# Fitting a helical minibinder to a bacterial DUF3795 protein

The site on this bacterial DUF3795 domain-containing protein poses a problem of mixed chemistry. Arginines and lysines crowd around aromatic rings, much of it on loops, so a binder has to cover greasy surface while accommodating positive charge. Every structure here is modelled, and every effect on binding is a computational judgment of the interface, not a measurement.

Target sequence: MSTRMNQNEIIAPCGMNCQLCYGYVRKKNRCNGCLRMNNANEPDVWRKCSIVHCEDRAKTASGFCYECTRYPCRRLKDLDKRYTTKYGMSMLDNLLFIKEKGLEEFVRAEQEKWKCRNCGAGLSVHRDFCLQCGNKYR

Starting binder: QNLFHHLSQQEAQALKMELQEMIMDLDFADDQLWMMEQYLLDNGNGNDGEEIRRIRSIRSDIEIIKSRLRELRSQL

Co-folded model of the target and the binder:
Amino acid sequence: MSTRMNQNEIIAPCGMNCQLCYGYVRKKNRCNGCLRMNNANEPDVWRKCSIVHCEDRAKTASGFCYECTRYPCRRLKDLDKRYTTKYGMSMLDNLLFIKEKGLEEFVRAEQEKWKCRNCGAGLSVHRDFCLQCGNKYR
Amino acid sequence: QNLFHHLSQQEAQALKMELQEMIMDLDFADDQLWMMEQYLLDNGNGNDGEEIRRIRSIRSDIEIIKSRLRELRSQL
């Protein structure tokens, strides 16, 4: 039995929503989530992330990048540009939402935003179709 | 020159979908390699030059393979 992350662990420090990540939601070789990266029980040998391992970020009260004095740093901007360009999803927009409206409200909004309009299943940004029903959403 | 002229419309559509999934899998693999590359650049001690070169070479090969898959898909 696998214990998946709860809501306050499912949003990465960079603003990525692990529920949208193909590596987290796929059936095999599943990622344990960005906040559990390098867990001694199941190390994620495929994921190395400068933001998760960032000391300046870890020193913040929330652990989110928006509290860092260097925000938004080059690392975060590069990741944001990559995801915006490839997948239409912005880390910086997510972090602004979290900063202004809180994590709980963000999680609720994300569940509605990334719901397949055909079958109601959660979407992944790494596919342009719903993993459950095949409906193209992007 | 349609290399797939012997396929039914249904067969061609199924293959087109399989090729799209392969391209997206390669995109995801490139994401992981890109993250690895950024990690080594940000946290390396100067001894990671060979690893970074290998990652960059693989990422370049991925782009070539994706281009070839797109070309194949366009013939359907």

The 76-residue binder lays its first helix across the site. Its Phe28 rests against the target's Cys21, Tyr22, Gly23 and His126, while its Asp30 and Asp31 pair with the target's Arg82. Each mutant is built on the working design, the best so far, and compared with it.

## Q32L/D42E

Q32L/D42E makes predicted binding no different. On the first helix, Leu32 leans on the target's Trp46, which glutamine only grazed. Glu42 keeps the salt bridge to the target's Arg75 but loses aspartate's hydrogen bond to Ser50. The changes may offset each other or both matter little, and neither is kept.

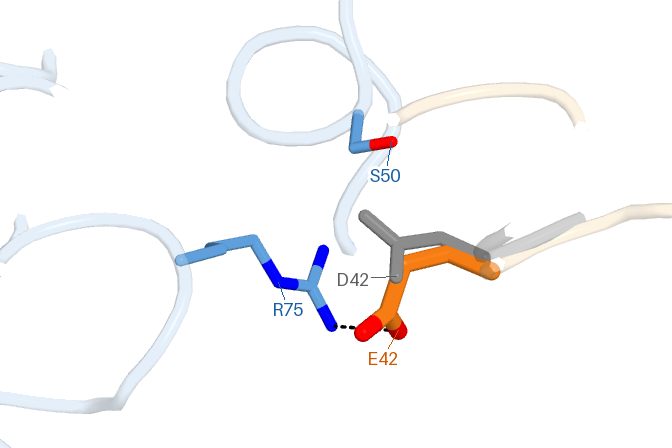
D42E beside Ser50 and Arg75, with the old side chain gray, the new one orange and target residues blue. Dashes in these pictures mark polar contacts in a single prediction; the text follows the consensus of the predictions, so the two can differ.

## R59F

When you put R59F into the binder, predicted affinity falls. Arg59, on the second helix, sits close to the like charge of the target's Arg82, and phenylalanine makes no lasting target contact. Elsewhere, the binder's Asp25 trades its salt bridge with the target's Arg127 for one with Arg26. Removing a repulsion ought to help, so the local contacts don't explain this loss. Arg59 stays.

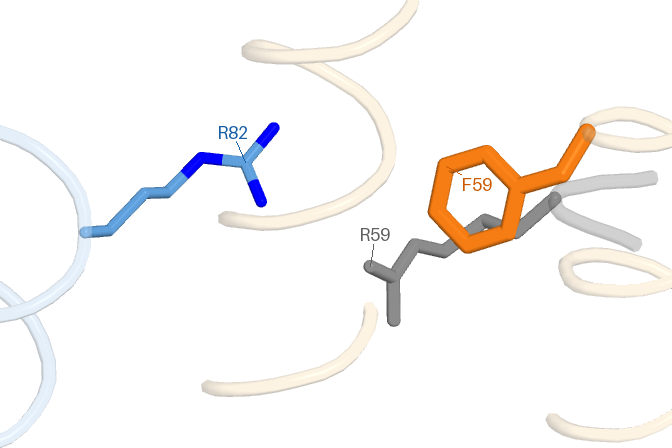
R59F with the target's Arg82.

## M35W

For the M35W mutant, computed affinity falls relative to the working design. Met35, on the first helix, touches the target's Cys49, and tryptophan reaches Leu79 as well. Despite that added contact, the rigid indole probably fits less comfortably than a flexible methionine, which we keep.

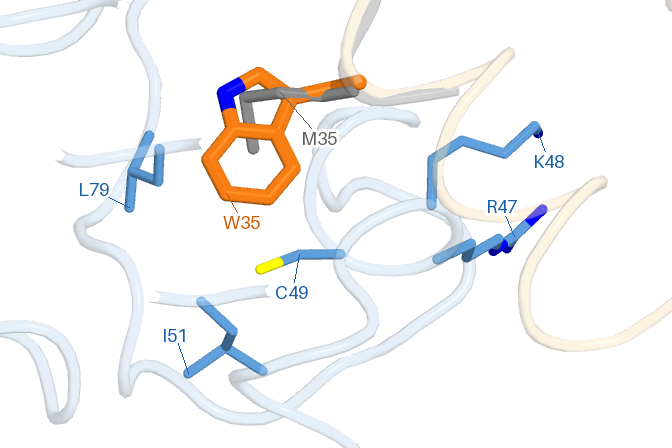
M35W among the target's Arg47, Lys48, Cys49, Ile51 and Leu79.

## W34Y

According to the prediction, W34Y binds no differently from the working design. The neighboring Trp34 spreads over Asp78, Leu79 and Arg82 on a target helix, whereas tyrosine holds only Arg82. An aromatic ring against that arginine may be enough. With nothing gained, Trp34 remains.

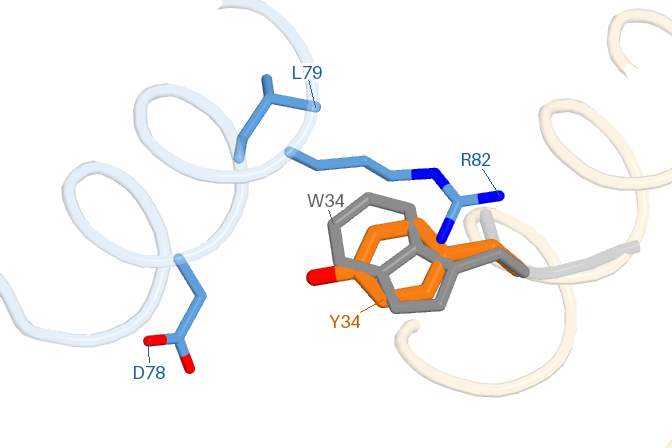
W34Y against the target's Asp78, Leu79 and Arg82.

## D27N

D27N makes predicted binding stronger. Asp27, in the middle of the first helix, lies against the target's Lys86, with a backbone hydrogen bond and a salt bridge to it. Asparagine gives up the salt bridge and keeps the rest. The contacts offer no clear reason for the gain, though a neutral amide may be cheaper to strip of water than a carboxylate. This becomes the working design.

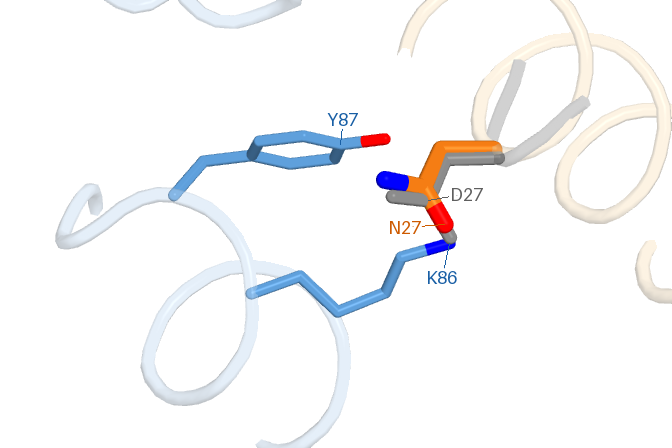
D27N near the target's Lys86 and Tyr87.

## M36R

With M36R in the binder, predicted affinity holds. In the working design, Met36 lies against Trp46 on a target loop, and arginine does the same. Its long aliphatic stem can plausibly stand in for methionine, even on this basic surface. The change is not carried forward.

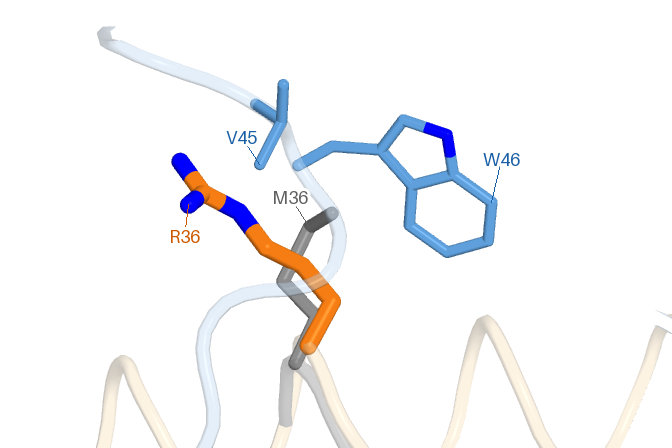
M36R beside the target's Val45 and Trp46.

## M17H

For M17H, modelled affinity stays level. Met17, early in the first helix, has no persistent target contact at this stage. Histidine reaches the target's Phe129, while farther along the helix Tyr39 loses touch with the target's His53. The exchange brings no net benefit, so Met17 stays.

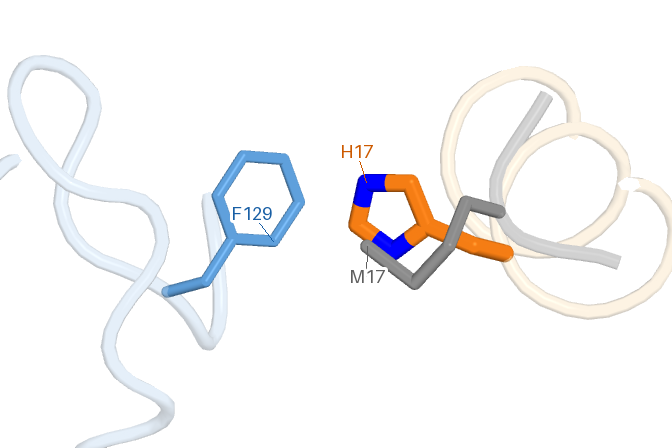
M17H with the target's Phe129.

## F28Q/R59K

The F28Q/R59K mutant is predicted to bind far worse than the working design. It has no reliable placement on the target, so its contacts can't be read. Glutamine removes the ring that covered the target's Cys21, Tyr22, Gly23 and His126, while lysine preserves the positive charge at binder position 59. I suspect the missing ring, but the pair doesn't separate the effects. Both changes are dropped.

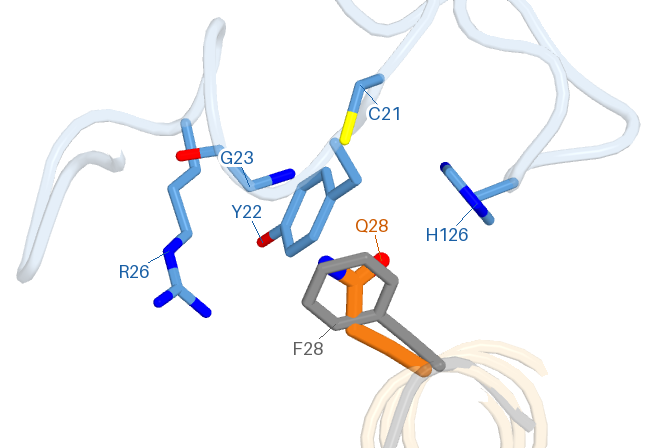
F28Q laid onto the earlier design's pose, with the target's Cys21, Tyr22, Gly23, Arg26 and His126.

## M24A

M24A strengthens predicted binding. Met24, a helical turn from Phe28, lies against the target's Arg127 and Asp128, whereas alanine sits against Tyr22 and His126. The binder's Lys16 and Met17 now reach the target's Phe129, and Met17 also meets Gly134. In exchange, Asp25 loses its salt bridge to the target's Arg127, and Asn27 lets go of Lys86.

The likely reading is that a small side chain lets the helix settle more snugly against this loop. Ala24 joins Asn27 in the working design.

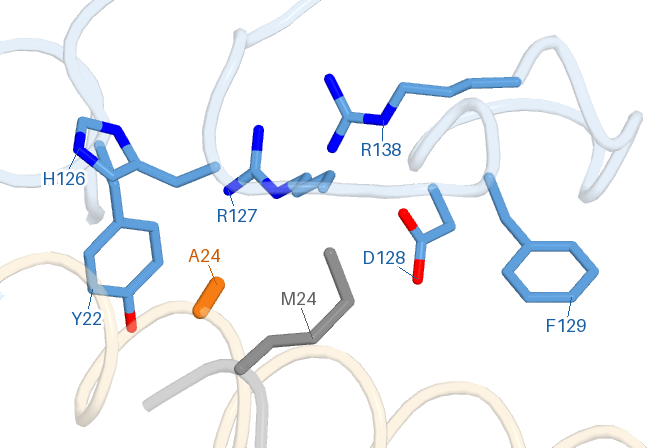
M24A among the target's Tyr22, His126, Arg127, Asp128, Phe129 and Arg138.

## R59M

Put R59M into the binder and computed affinity holds. Methionine removes the like charge near the target's Arg82 and only brushes that residue, while the binder's Asp31 gains contact with the target's Tyr83 and a salt bridge to Lys86. Since neither methionine nor phenylalanine helps, the apparent repulsion probably costs little. We keep Arg59.

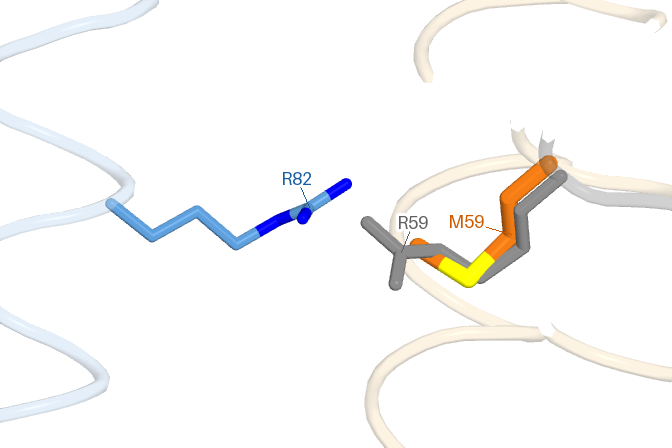
R59M with the target's Arg82.

## Q13L/D30P

For Q13L/D30P, predicted affinity falls sharply. The binder's Gln13 only skims the target's Gly134, and leucine makes no consistent contact. Pro30 replaces aspartate's salt bridges to the target's Arg82 and Lys86 with a backbone hydrogen bond to Arg82, and the binder's Lys16 and Met17 come away from Phe129.

Proline lacks the backbone NH that a helix needs, so it may distort the binding helix as well as removing a charge. That makes it the likelier cause, though it isn't tested alone. Neither change is kept.

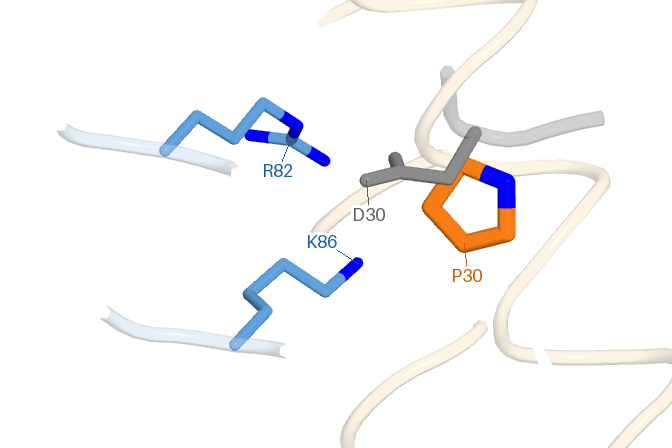
D30P facing the target's Arg82 and Lys86.

## D30N/D31Y

By the prediction, D30N/D31Y binds far worse than the working design. No dependable model of the complex emerges. Before the change, the binder's Asp30 pairs with the target's Arg82 and Lys86, while Asp31 pairs with Arg82 and hydrogen-bonds to Tyr83, Tyr87 and His126. The mutant removes both charges and puts a bulky ring into that polar network. Either could contribute, and both aspartates stay.

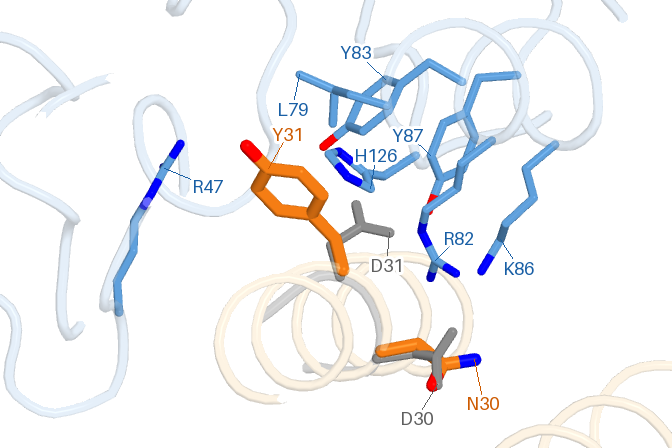
D30N/D31Y laid onto the earlier design's pose, with target residues including Arg82, Tyr83, Lys86, Tyr87 and His126.

## Y39A

Y39A leaves predicted binding unchanged. Tyr39, late in the first helix, rests on the target's Lys48, and alanine is too short to maintain the contact. The ring apparently contributes little, but deleting it brings no gain, so it stays.

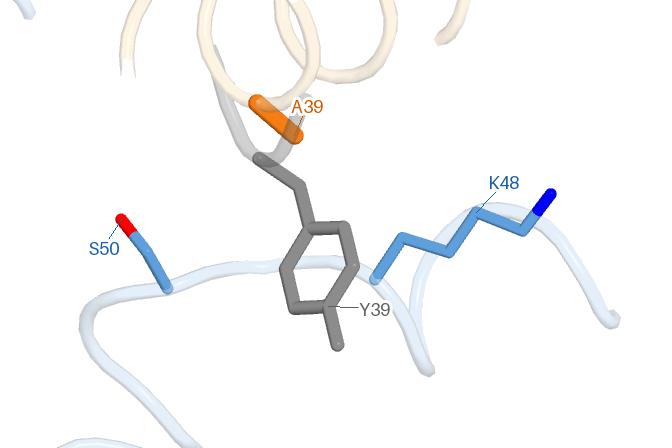
Y39A near the target's Lys48 and Ser50.

## Y39W

When Y39W goes into the binder, expected affinity holds. Tryptophan lies on the target's Lys48 just as tyrosine does. Together with the alanine result, this suggests a position largely indifferent to size. The working design is unchanged.

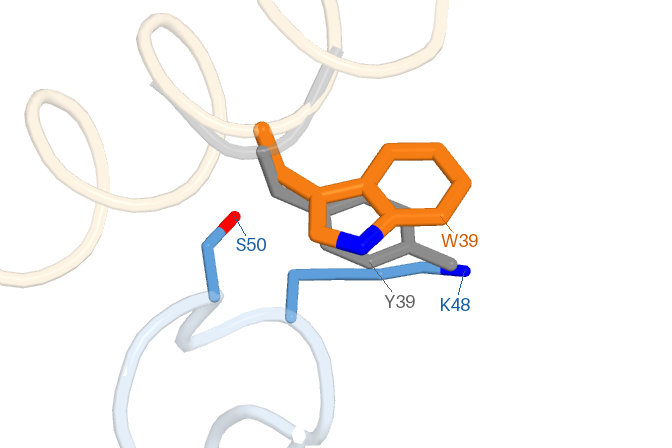
Y39W near the target's Lys48 and Ser50.

## A24K

For A24K, computed affinity drops steeply. Alanine's contacts with the target's Tyr22 and His126 give way to a lysine lying against Arg127 and near the like charge of Arg138. The binder shifts, its Lys16 and Met17 leave the target's Phe129, and Met17 also loses Gly134. Length probably hurts here, as it seems to with methionine, and positive charge may compound it. Ala24 stays.

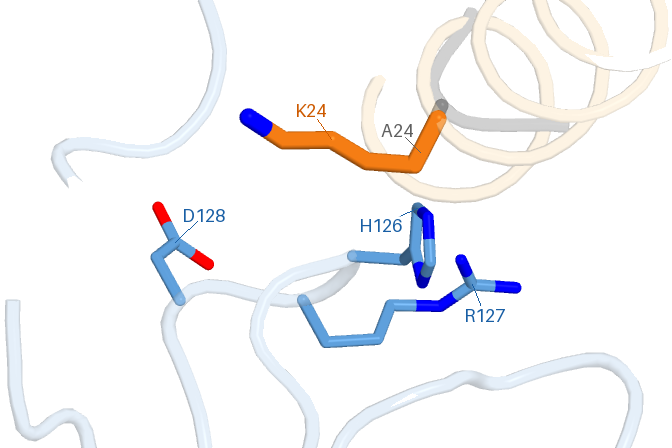
A24K, with the old binder laid onto the new pose, beside the target's His126, Arg127 and Asp128.

## D25E/F28Y

According to the prediction, D25E/F28Y binds better than the working design. Glu25 keeps aspartate's contact with the target's Tyr22 and salt bridge to Arg26, and adds a hydrogen bond to Tyr22. Tyr28 preserves the ring's contacts with the target's Cys21, Tyr22, Gly23 and Arg26, touches His126, and hydrogen-bonds to Arg47. The binder's Asp31, Leu33 and Met36 also pick up the target's Tyr83, Trp46 and Lys48, respectively.

Both changes retain the old chemistry while extending its polar reach, and we can't tell how the benefit divides. Both enter the working design.

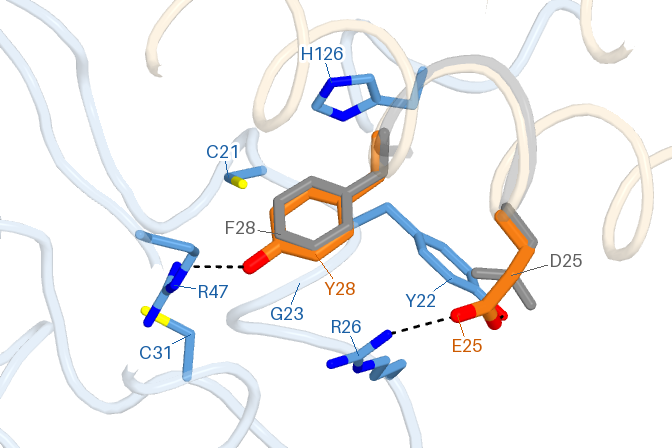
D25E/F28Y among target residues including Tyr22, Arg26, Arg47 and His126.

## Q20N/Q32M

Q20N/Q32M makes predicted binding weaker. The binder's Gln20 touches the target's Arg127 and Phe129 and hydrogen-bonds to the Phe129 backbone, but the shorter asparagine keeps only the contact with Phe129. Met32 meets the target's Trp46 and Arg47 as glutamine did. The binder's Lys16 and Met17 also slip off Phe129, and Leu33 off Trp46. Shortening residue 20 looks the likelier cause, though it isn't isolated, and both glutamines stay.

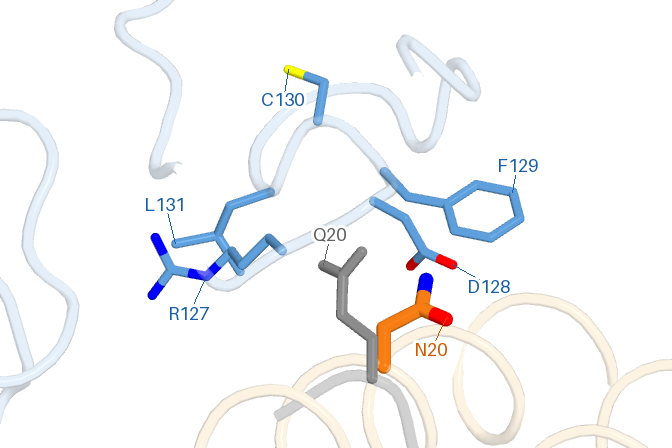
Q20N along the target's Arg127, Asp128, Phe129, Cys130 and Leu131.

## Y28D

With Y28D in the binder, modelled affinity falls. Aspartate forms a salt bridge with the target's Arg127, but forfeits tyrosine's whole patch of contacts and its hydrogen bond to Arg47. The binder's Lys16, Met17 and Gln20 lose contacts too. Even on so basic a target, an ion pair appears a poor substitute for this ring, and Tyr28 is retained.

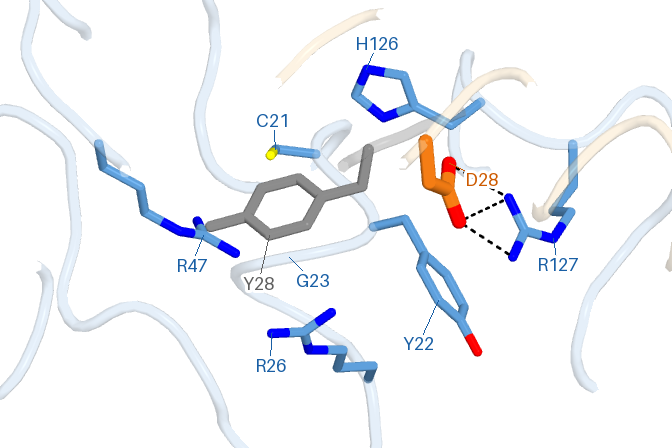
Y28D among target residues including Tyr22, Arg26, Arg47, His126 and Arg127.

## Y28N/R59M

For Y28N/R59M, predicted affinity falls far below that of the working design. Asn28 abandons the tyrosine's contacts and merely grazes the target's Trp46, while Met59 skims Arg82. The binder moves, and its Lys16, Met17 and Gln20 again lose contacts. R59M alone was neutral in an earlier design, which points to the loss of the ring. Neither change is kept.

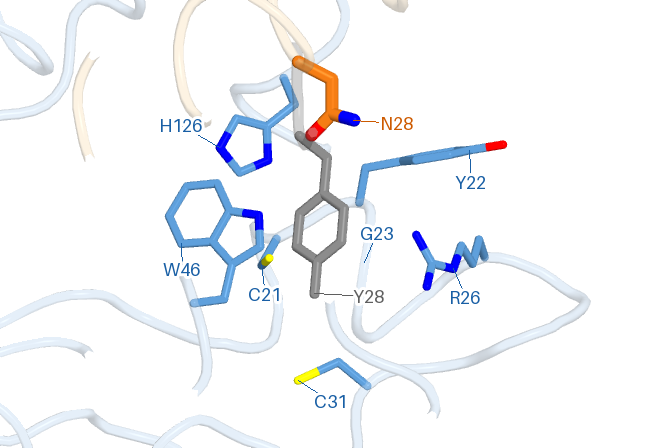
Y28N among target residues including Cys21, Tyr22, Gly23, Arg26, Trp46 and His126.

## The final design

The best design carries M24A/D25E/D27N/F28Y. It is predicted to bind far better than the starting binder, with a confidently modelled interface.

Final binder: QNLFHHLSQQEAQALKMELQEMIAELNYADDQLWMMEQYLLDNGNGNDGEEIRRIRSIRSDIEIIKSRLRELRSQL

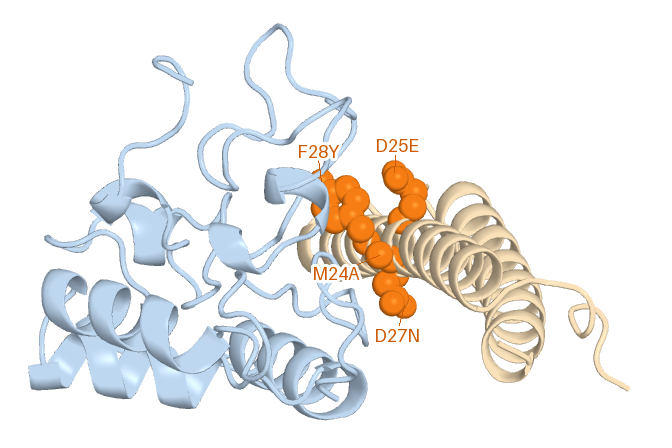
The final complex, with the target pale blue, the binder pale orange and side chains that differ from the start as orange spheres.

## What this target wants

The predictions favor an unbroken helix with an aromatic ring at binder position 28, over the target's Cys21, Tyr22 and Gly23. Tyrosine there, together with Glu25, adds hydrogen bonds to the target's Arg47 and Tyr22. Position 24 does best small, and position 27 does better as a neutral amide, which in the final model hydrogen-bonds to the target's His126 backbone.

On evidence from paired changes, the predictions also favor keeping Asp30 and Asp31 against the target's Arg82, and Gln20 within reach of its Phe129 backbone. Binder positions 34, 36 and 39 tolerate the replacements tried.

The changes they disfavor are a small polar residue at 28, a long or positive one at 24, tryptophan at 35, phenylalanine at 59 and, probably, proline within the binding helix. For all this target's positive charge, an extra salt bridge is no guarantee of better predicted binding, and the fit around positions 24 and 28 appears to matter more.